User: A lone methionine sits amid acidic side chains on a helix of this target, a DUF600 family protein from Kribbella, possibly just one domain. How does my nanobody meet it?

Target: MSIPDQASLETIGLAMVKGVPEGWAKAVLTVSAVAATMETQLAVEMLDGSVEAGLSIDVEAQMACDDLRDAMYEEGKGTWYNAVFSVTPGDGIEAEFDYDNPPFDGGGTPDLLEDDQRAYPRDAVHLPSWHPSRSE

Starting nanobody: QVQLQESGGGLVQAGGSLRLSCAASGYTFLIYRRGWYRQAPGKEREFVAAIIFNGRTFYADSVKGRFTISRDNAKNTVYLQMNSLKPEDTAVYYCAARLSGSTGLDYWGQGTQVTVSS

Folding the sequences together gives this model.
């Protein structure tokens, strides 16, 4: 199991809360990635129950997400397709990594998924059943 | 082990163009990302542009639409085409590389001076 790079996590966490107004309860960054493609979505939940969605993180934080995905590659096991980062006031960043569910909620093209398998190879036992590189 | 060598800096009039080069040698197949950073006197180093091994690019907002990063894999060289230069672009430009699987450690070139006169 790969250990996430602490410097990358700190960069991501700081970007998630940059400029967030007082009264925020939780910031959640959802990342989905395959090959050279990555989508990030930041949402900030306010104490009053409202949610600010569709927020972006800065380019250096986007690069930190790419760096983390690359650094977490394990030979034969690949790297994650999806991640969720969470920050609450007074706490550090928490991260969950998903190696098994499709990126982009299944919107990844076969070409992108095959490119990802070339860049971050998984052995057959670690390829999800939905993956187009699976031997037929 | 990777070595980076920048070239192409110099003096240019505002509105002009300049192309920087960053040639890599050593274990270049390990390079995941190459990027450009710049530092003006008395200021912190700032990100300019980067390209990862599969071609995805990143740009700082201050240079989008004016600067283009590209690469020539046969020469192990990354280029920064800088157009519509402004006096505010004056800085030492550094090439940096992150190796695949590396954490927190980048290789850096020595820097090349870019000076934009009005």
């Amino acid at each position: 199991m790969s250990i996430p790079d602490q410097a990358s996590l700190e960069t991501i966490g700081l970007a998630m809360v940059k400029g967030v107004p007082e009264g925020w309860a939780k910031a959640v960054l959802t990342v989905s990635a395959v090959a050279a493609t990555m989508e990030t979505q930041l949402a900030v939940e306010m104490l009053d129950g409202s949610v600010e969605a569709g927020l972006s993180i800065d380019v250096e934080a986007q690069m930190a997400c790419d760096d983390l995905r690359d650094a977490m590659y394990e030979e034969g096991k690949g790297t994650w397709y999806n991640a969720v980062f969470s920050v609450t006031p007074g706490d550090g960043i928490e991260a969950e990594f998903d190696y098994d569910n499709p990126p982009f909620d299944g919107g990844g093209t076969p070409d992108l998924l095959e490119d990802d398998q070339r860049a971050y190879p998984r052995d057959a036992v670690h390829l999800p059943s939905w993956h187009p590189s699976r031997s037929e | 082990q990777v070595q980076l060598q920048e070239s192409g800096g110099g003096l240019v009039q505002a509105g002009g163009s300049l192309r920087l080069s960053c040639a890599a040698s050593g274990y270049t197949f390990l390079i995941y990302r190459r990027g450009w950073y710049r530092q003006a006197p008395g200021k912190e180093r700032e990100f300019v542009a980067a390209i990862i091994f599969n071609g995805r690019t990143f740009y700082a907002d201050s240079v989008k639409g004016r600067f283009t990063i590209s690469r020539d894999n046969a020469k192990n060289t990354v280029y920064l085409q800088m157009n519509s230069l402004k006096p505010e672009d004056t800085a030492v430009y550094y090439c940096a590389a992150r190796l695949s699987g590396s954490t927190g450690l980048d290789y850096w070139g020595q820097g090349t001076q870019v000076t934009v006169s009005s």

Expert: Numbering each chain sequentially, that is the target's Met63, covered by the nanobody's Arg33, Phe47, Ala50 and Phe58. Nearby, target Asp66, Asp67 and Asp70 offer polar contacts. All structures and outcomes here are computed, and none is confirmed by experiment.

User: What does a step with R98N and G101P in CDR3 do?

Expert: The modelled interface deteriorates, and no reliable pose emerges. Binder Arg98 has a salt bridge to target Asp67, and Gly101 a backbone hydrogen bond to target Asp70. Asparagine lacks the charge and proline the backbone NH, so either could matter.

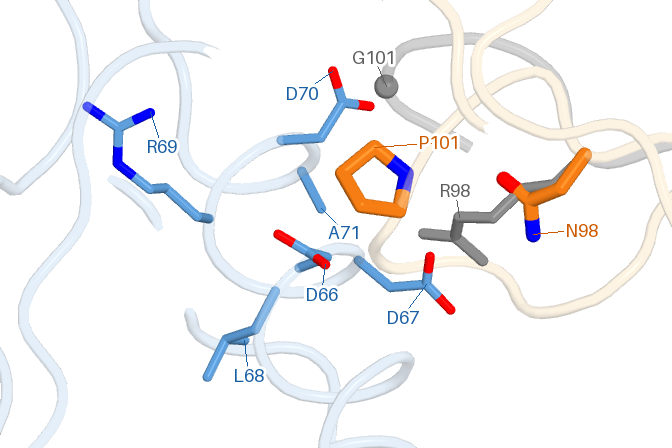
R98N and G101P overlaid on the earlier pose near target Asp67 and Asp70, with old side chains gray, new ones orange and target residues blue. In every panel, a dashed line is a polar contact in that particular model; a bond that most other predictions lack is treated as absent in the text.

User: And R33Y in CDR1 with F58S in CDR2?

Expert: That variant is far less likely to bind, by the model, which cannot place it confidently. Both original residues cover target Met63, and Arg33 also pairs with target Asp67, so packing and charge are probably lost together.

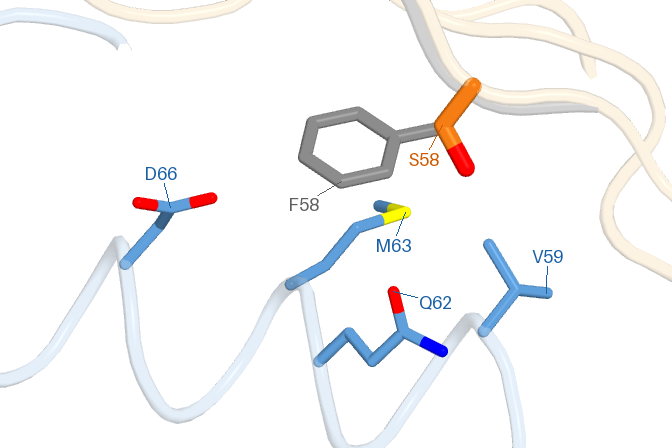
F58S overlaid on the earlier pose, beside target Val59 and Met63.

User: How about Y32L and R33K in CDR1?

Expert: They are expected to hurt badly, leaving the pose uncertain. Leucine removes the ring resting on target Asp70, while lysine stays positive but may not reproduce arginine's grip on target Asp67.

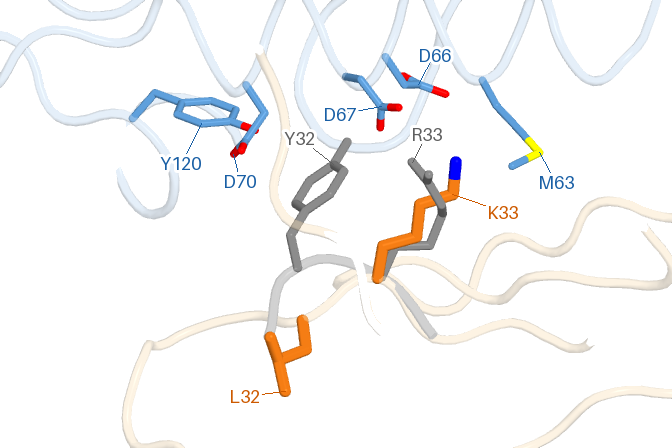
Y32L and R33K overlaid on the earlier pose, near target Met63, Asp67 and Asp70.

User: What about F58Y with R98K?

Expert: The modelled interface improves, making this the baseline. Binder Tyr58 keeps the packing on target Val59 and Met63 and adds a hydrogen bond to Asp66. Lys98 still touches target Asp67 but shifts the salt bridge to Asp70, while binder Ala50 eases off Met63. The new hydroxyl plausibly helps, though neither mutation is isolated.

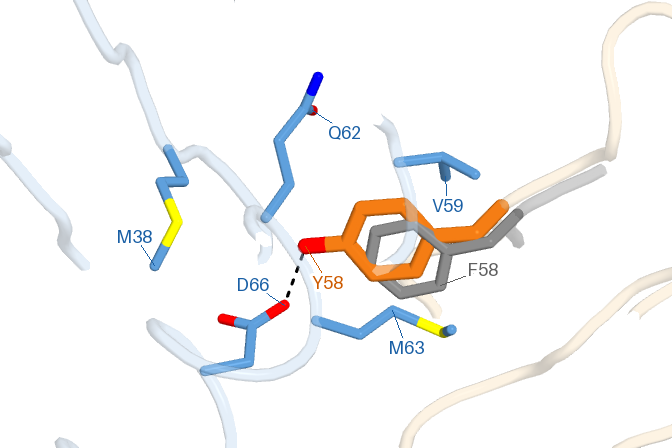
F58Y beside target Val59, Met63 and Asp66.

User: Next, Y32G with A50F in CDR2?

Expert: I expect a much weaker binder, with no dependable pose. Glycine strips the ring from target Asp70, and phenylalanine may crowd the space by target Met63.

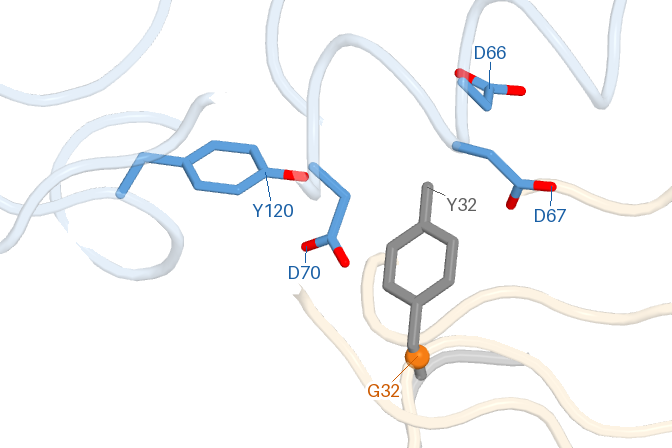
Y32G near target Asp66, Asp67 and Asp70.

User: And the CDR2 neighbours Y58Q and Y59L?

Expert: The modelled interface deteriorates sharply, and the placement becomes uncertain. Binder Tyr58 both packs and hydrogen bonds, whereas binder Tyr59 only grazes target Val59. That makes Y58Q the likelier cause, without proving it.

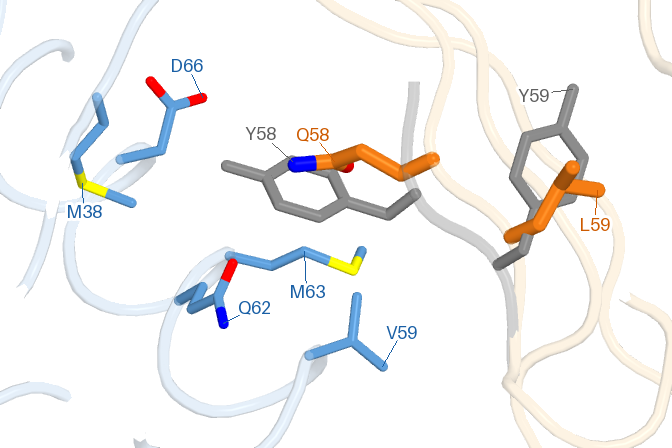
Y58Q and Y59L near target Val59, Met63 and Asp66.

User: Suppose CDR3 takes K98L and G101L?

Expert: Binding becomes far less likely, by the model, and no pose is convincing. Lysine's salt bridge to target Asp70 cannot survive, and two leucines probably suit this acidic patch poorly.

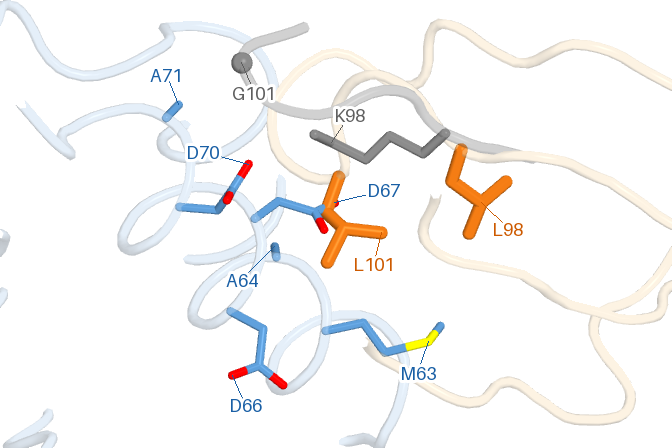
K98L and G101L overlaid on the earlier pose, near target Asp67 and Asp70.

User: What of R56L and Y58S in CDR2?

Expert: The predicted outcome is essentially unchanged, so the baseline stays. Binder Arg56 gives up target Asp66 and the backbone of Ala35 and Ala36. In a different pose, Leu56 meets target Val59 and Ser58 hydrogen bonds to target Glu60, so this says little about their fit in the original one.

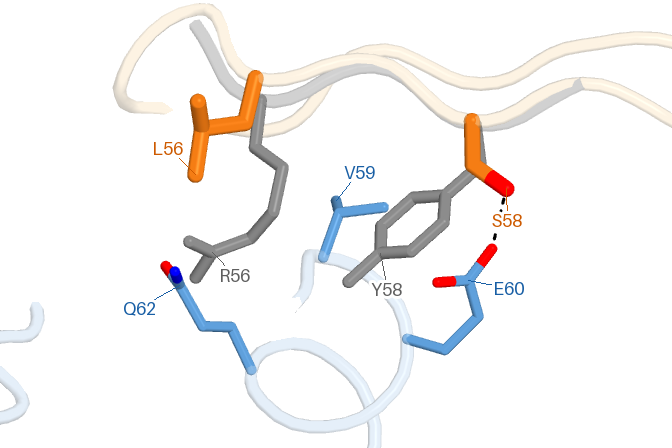
R56L and Y58S near target Val59 and Glu60, with the old binder overlaid on the new pose.

User: How do I52Y in CDR2 and G101R fare?

Expert: This is expected to be a stronger binder and becomes the baseline. Where isoleucine hardly reaches target Asp66, Tyr52 packs on it and Met63, hydrogen bonding to Asp67 and the Met63 backbone. Binder Arg101 keeps the backbone bond to target Asp70, adds a salt bridge there, lies against Tyr73 and Tyr120, and bonds to the Ala119 backbone. Both seem to fill unused space, so either could contribute.

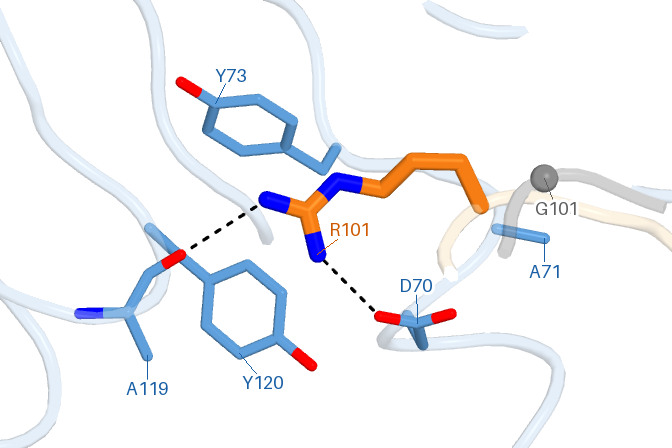
G101R among target Asp70, Tyr73, Ala119 and Tyr120.

User: What if Y52F and Y59F remove two hydroxyls?

Expert: That is expected to hurt. Binder Phe52 still packs on target Met63 and Asp66 but loses both hydrogen bonds. Binder position 59 remains marginal, which points to the Tyr52 hydroxyl as the more important.

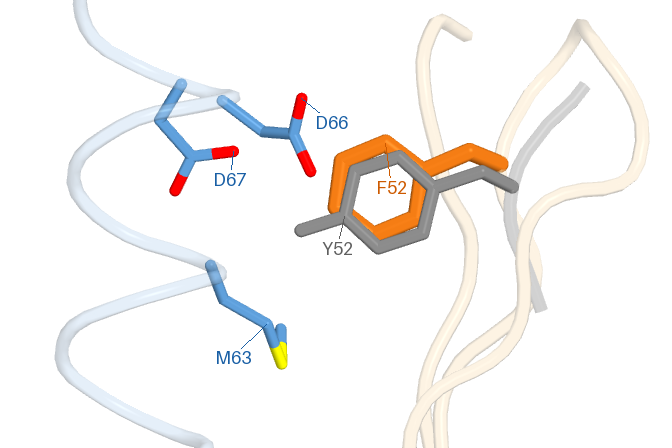
Y52F beside target Met63, Asp66 and Asp67.

User: And F29S in CDR1 with F53S in CDR2?

Expert: The design is more likely to bind, by the model, and both mutations join the baseline. Neither position touches the target consistently, in the previous baseline or now, so contacts do not explain the gain.

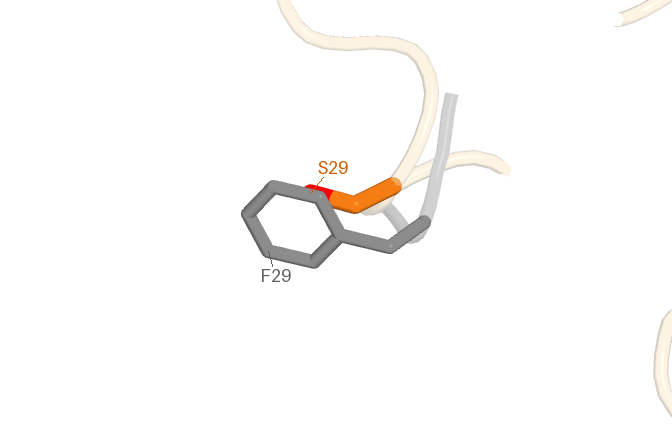
F29S, with no target residue near enough to draw.

User: What about K98R with D106Y in CDR3?

Expert: The modelled interface deteriorates greatly. Arg98 keeps touching target Asp67 and pairs with Asp5, while Tyr106 just brushes Asp67. Binder Thr103 loses target Asp5 and Arg33 loses its packing on Asp67, suggesting that the neighbours are disturbed.

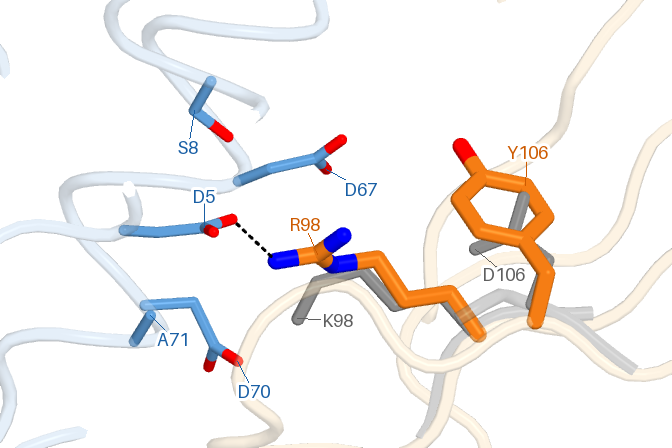
K98R and D106Y near target Asp5, Asp67 and Asp70.

User: And T103N, also in CDR3, with D106Y?

Expert: A weaker binder is expected. Asn103 gives up threonine's packing on target Asp5, and a new hydrogen bond from binder Tyr106 to target Asp67 apparently does not compensate.

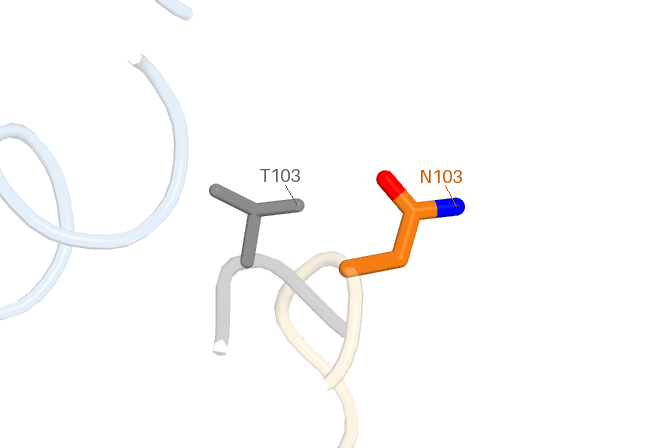
T103N with the old binder overlaid on the new pose and no target residue near enough to draw.

User: Then K98R with T103N?

Expert: This pair is expected to hurt too. Arg98 gains a salt bridge to target Asp67, but Asn103 keeps only faint contact with target Asp5. Which mutation is responsible is unclear.

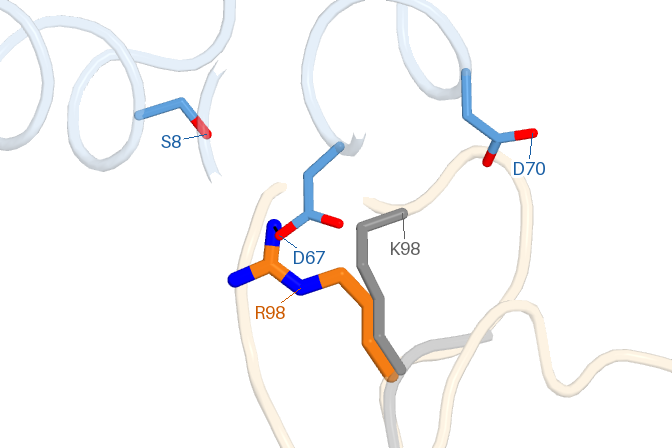
K98R near target Asp67 and Asp70.

User: How does Y32R do with D106Y?

Expert: It is much less likely to bind, by the model. Binder Tyr32 hydrogen bonds to target Asp66 and rests on Asp70; arginine instead forms salt bridges with both and with Asp67. However, binder Tyr52 and Tyr58 each lose a contact with Asp66, hinting at competition for it. Tyr106 scarcely reaches the target.

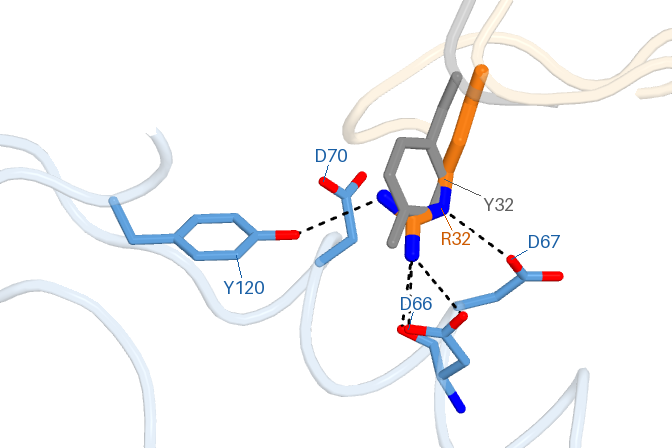
Y32R among target Asp66, Asp67, Asp70 and Tyr120.

User: And Y32R with T103N?

Expert: The modelled interface deteriorates, though less steeply. Arg32 makes the same salt bridges and Asn103 retains target Asp5, but binder Tyr52 again stops packing on Asp66. Alongside either Y32R or K98R, D106Y thus looks costlier than T103N.

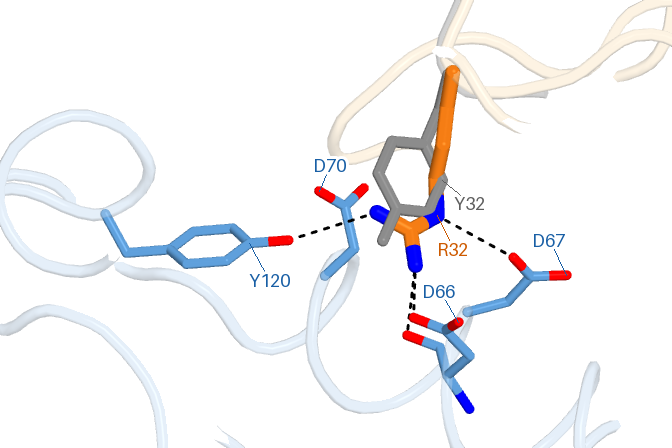
Y32R beside target Asp66, Asp67 and Asp70.

User: What about K98R with S100I in CDR3?

Expert: The expectation is a weaker binder. Arg98 pairs with target Asp67, and Ile100 reaches target Ala119 and Tyr120, which serine does not. Yet binder Tyr32 and Tyr52 swap aspartate partners and Arg33 loses packing, so the additions may unsettle the existing network.

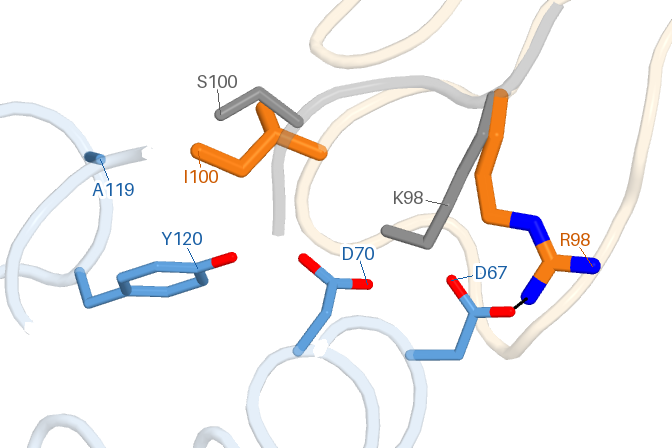
K98R and S100I near target Asp67, Ala119 and Tyr120, with the old binder overlaid on the new pose.

User: And Y58W with K98Y?

Expert: They are expected to hurt severely. Trp58 preserves tyrosine's contacts and adds target Met38, but Tyr98 loses steady contact with the target. Binder Asn54 and Thr103 also let go of target Ala36 and Asp5. Losing the charge at 98 may be the larger problem, though tryptophan's bulk could contribute.

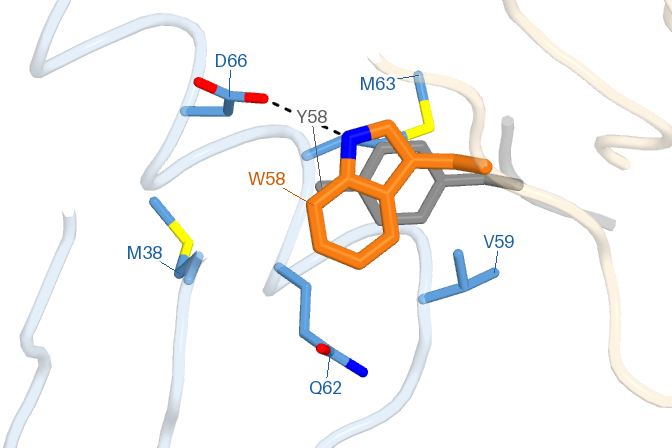
Y58W beside target Met38, Val59, Met63 and Asp66.

User: Which design comes out best?

Expert: The one carrying F29S, I52Y, F53S, F58Y, R98K and G101R. It has a confidently modelled interface and is expected to be a much stronger binder than the start.

Final nanobody: QVQLQESGGGLVQAGGSLRLSCAASGYTSLIYRRGWYRQAPGKEREFVAAIYSNGRTYYADSVKGRFTISRDNAKNTVYLQMNSLKPEDTAVYYCAAKLSRSTGLDYWGQGTQVTVSS

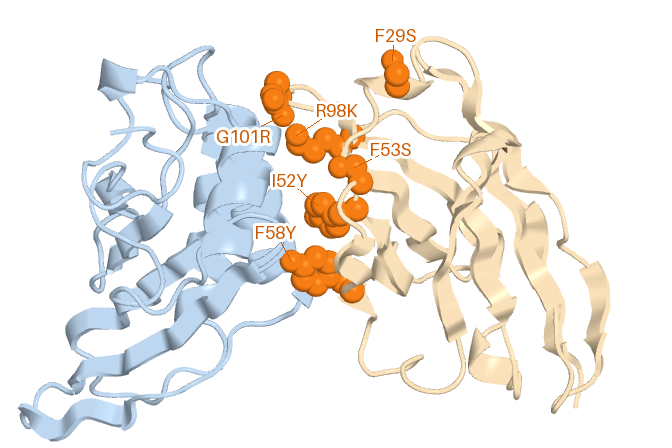
The final complex, with the target pale blue, the binder pale orange and side chains changed from the start as orange spheres.

User: So what does this target want?

Expert: The predictions favor covering the target's Val59 and Met63 while satisfying the aspartates alongside. Binder Phe47 and a small Ala50 supply packing, and tyrosines at 32, 52 and 58 combine ring contact with hydrogen bonds to target Asp66 or Asp67. Binder arginines at 33, 56 and 101 pair with target Asp67, Asp66 and Asp70 respectively, the last also reaching Tyr73 and Tyr120. Lys98 and Thr103 complete the edge, and serines suit 29 and 53 for reasons unseen.

They disfavor uncharged residues at 98, replacing Tyr32 or Arg33, removing the Tyr52 hydroxyl, and tyrosine at 106, although all these mutations come in pairs. Extra salt bridges alone are not enough: the favored designs appear to add contacts while keeping the central network intact.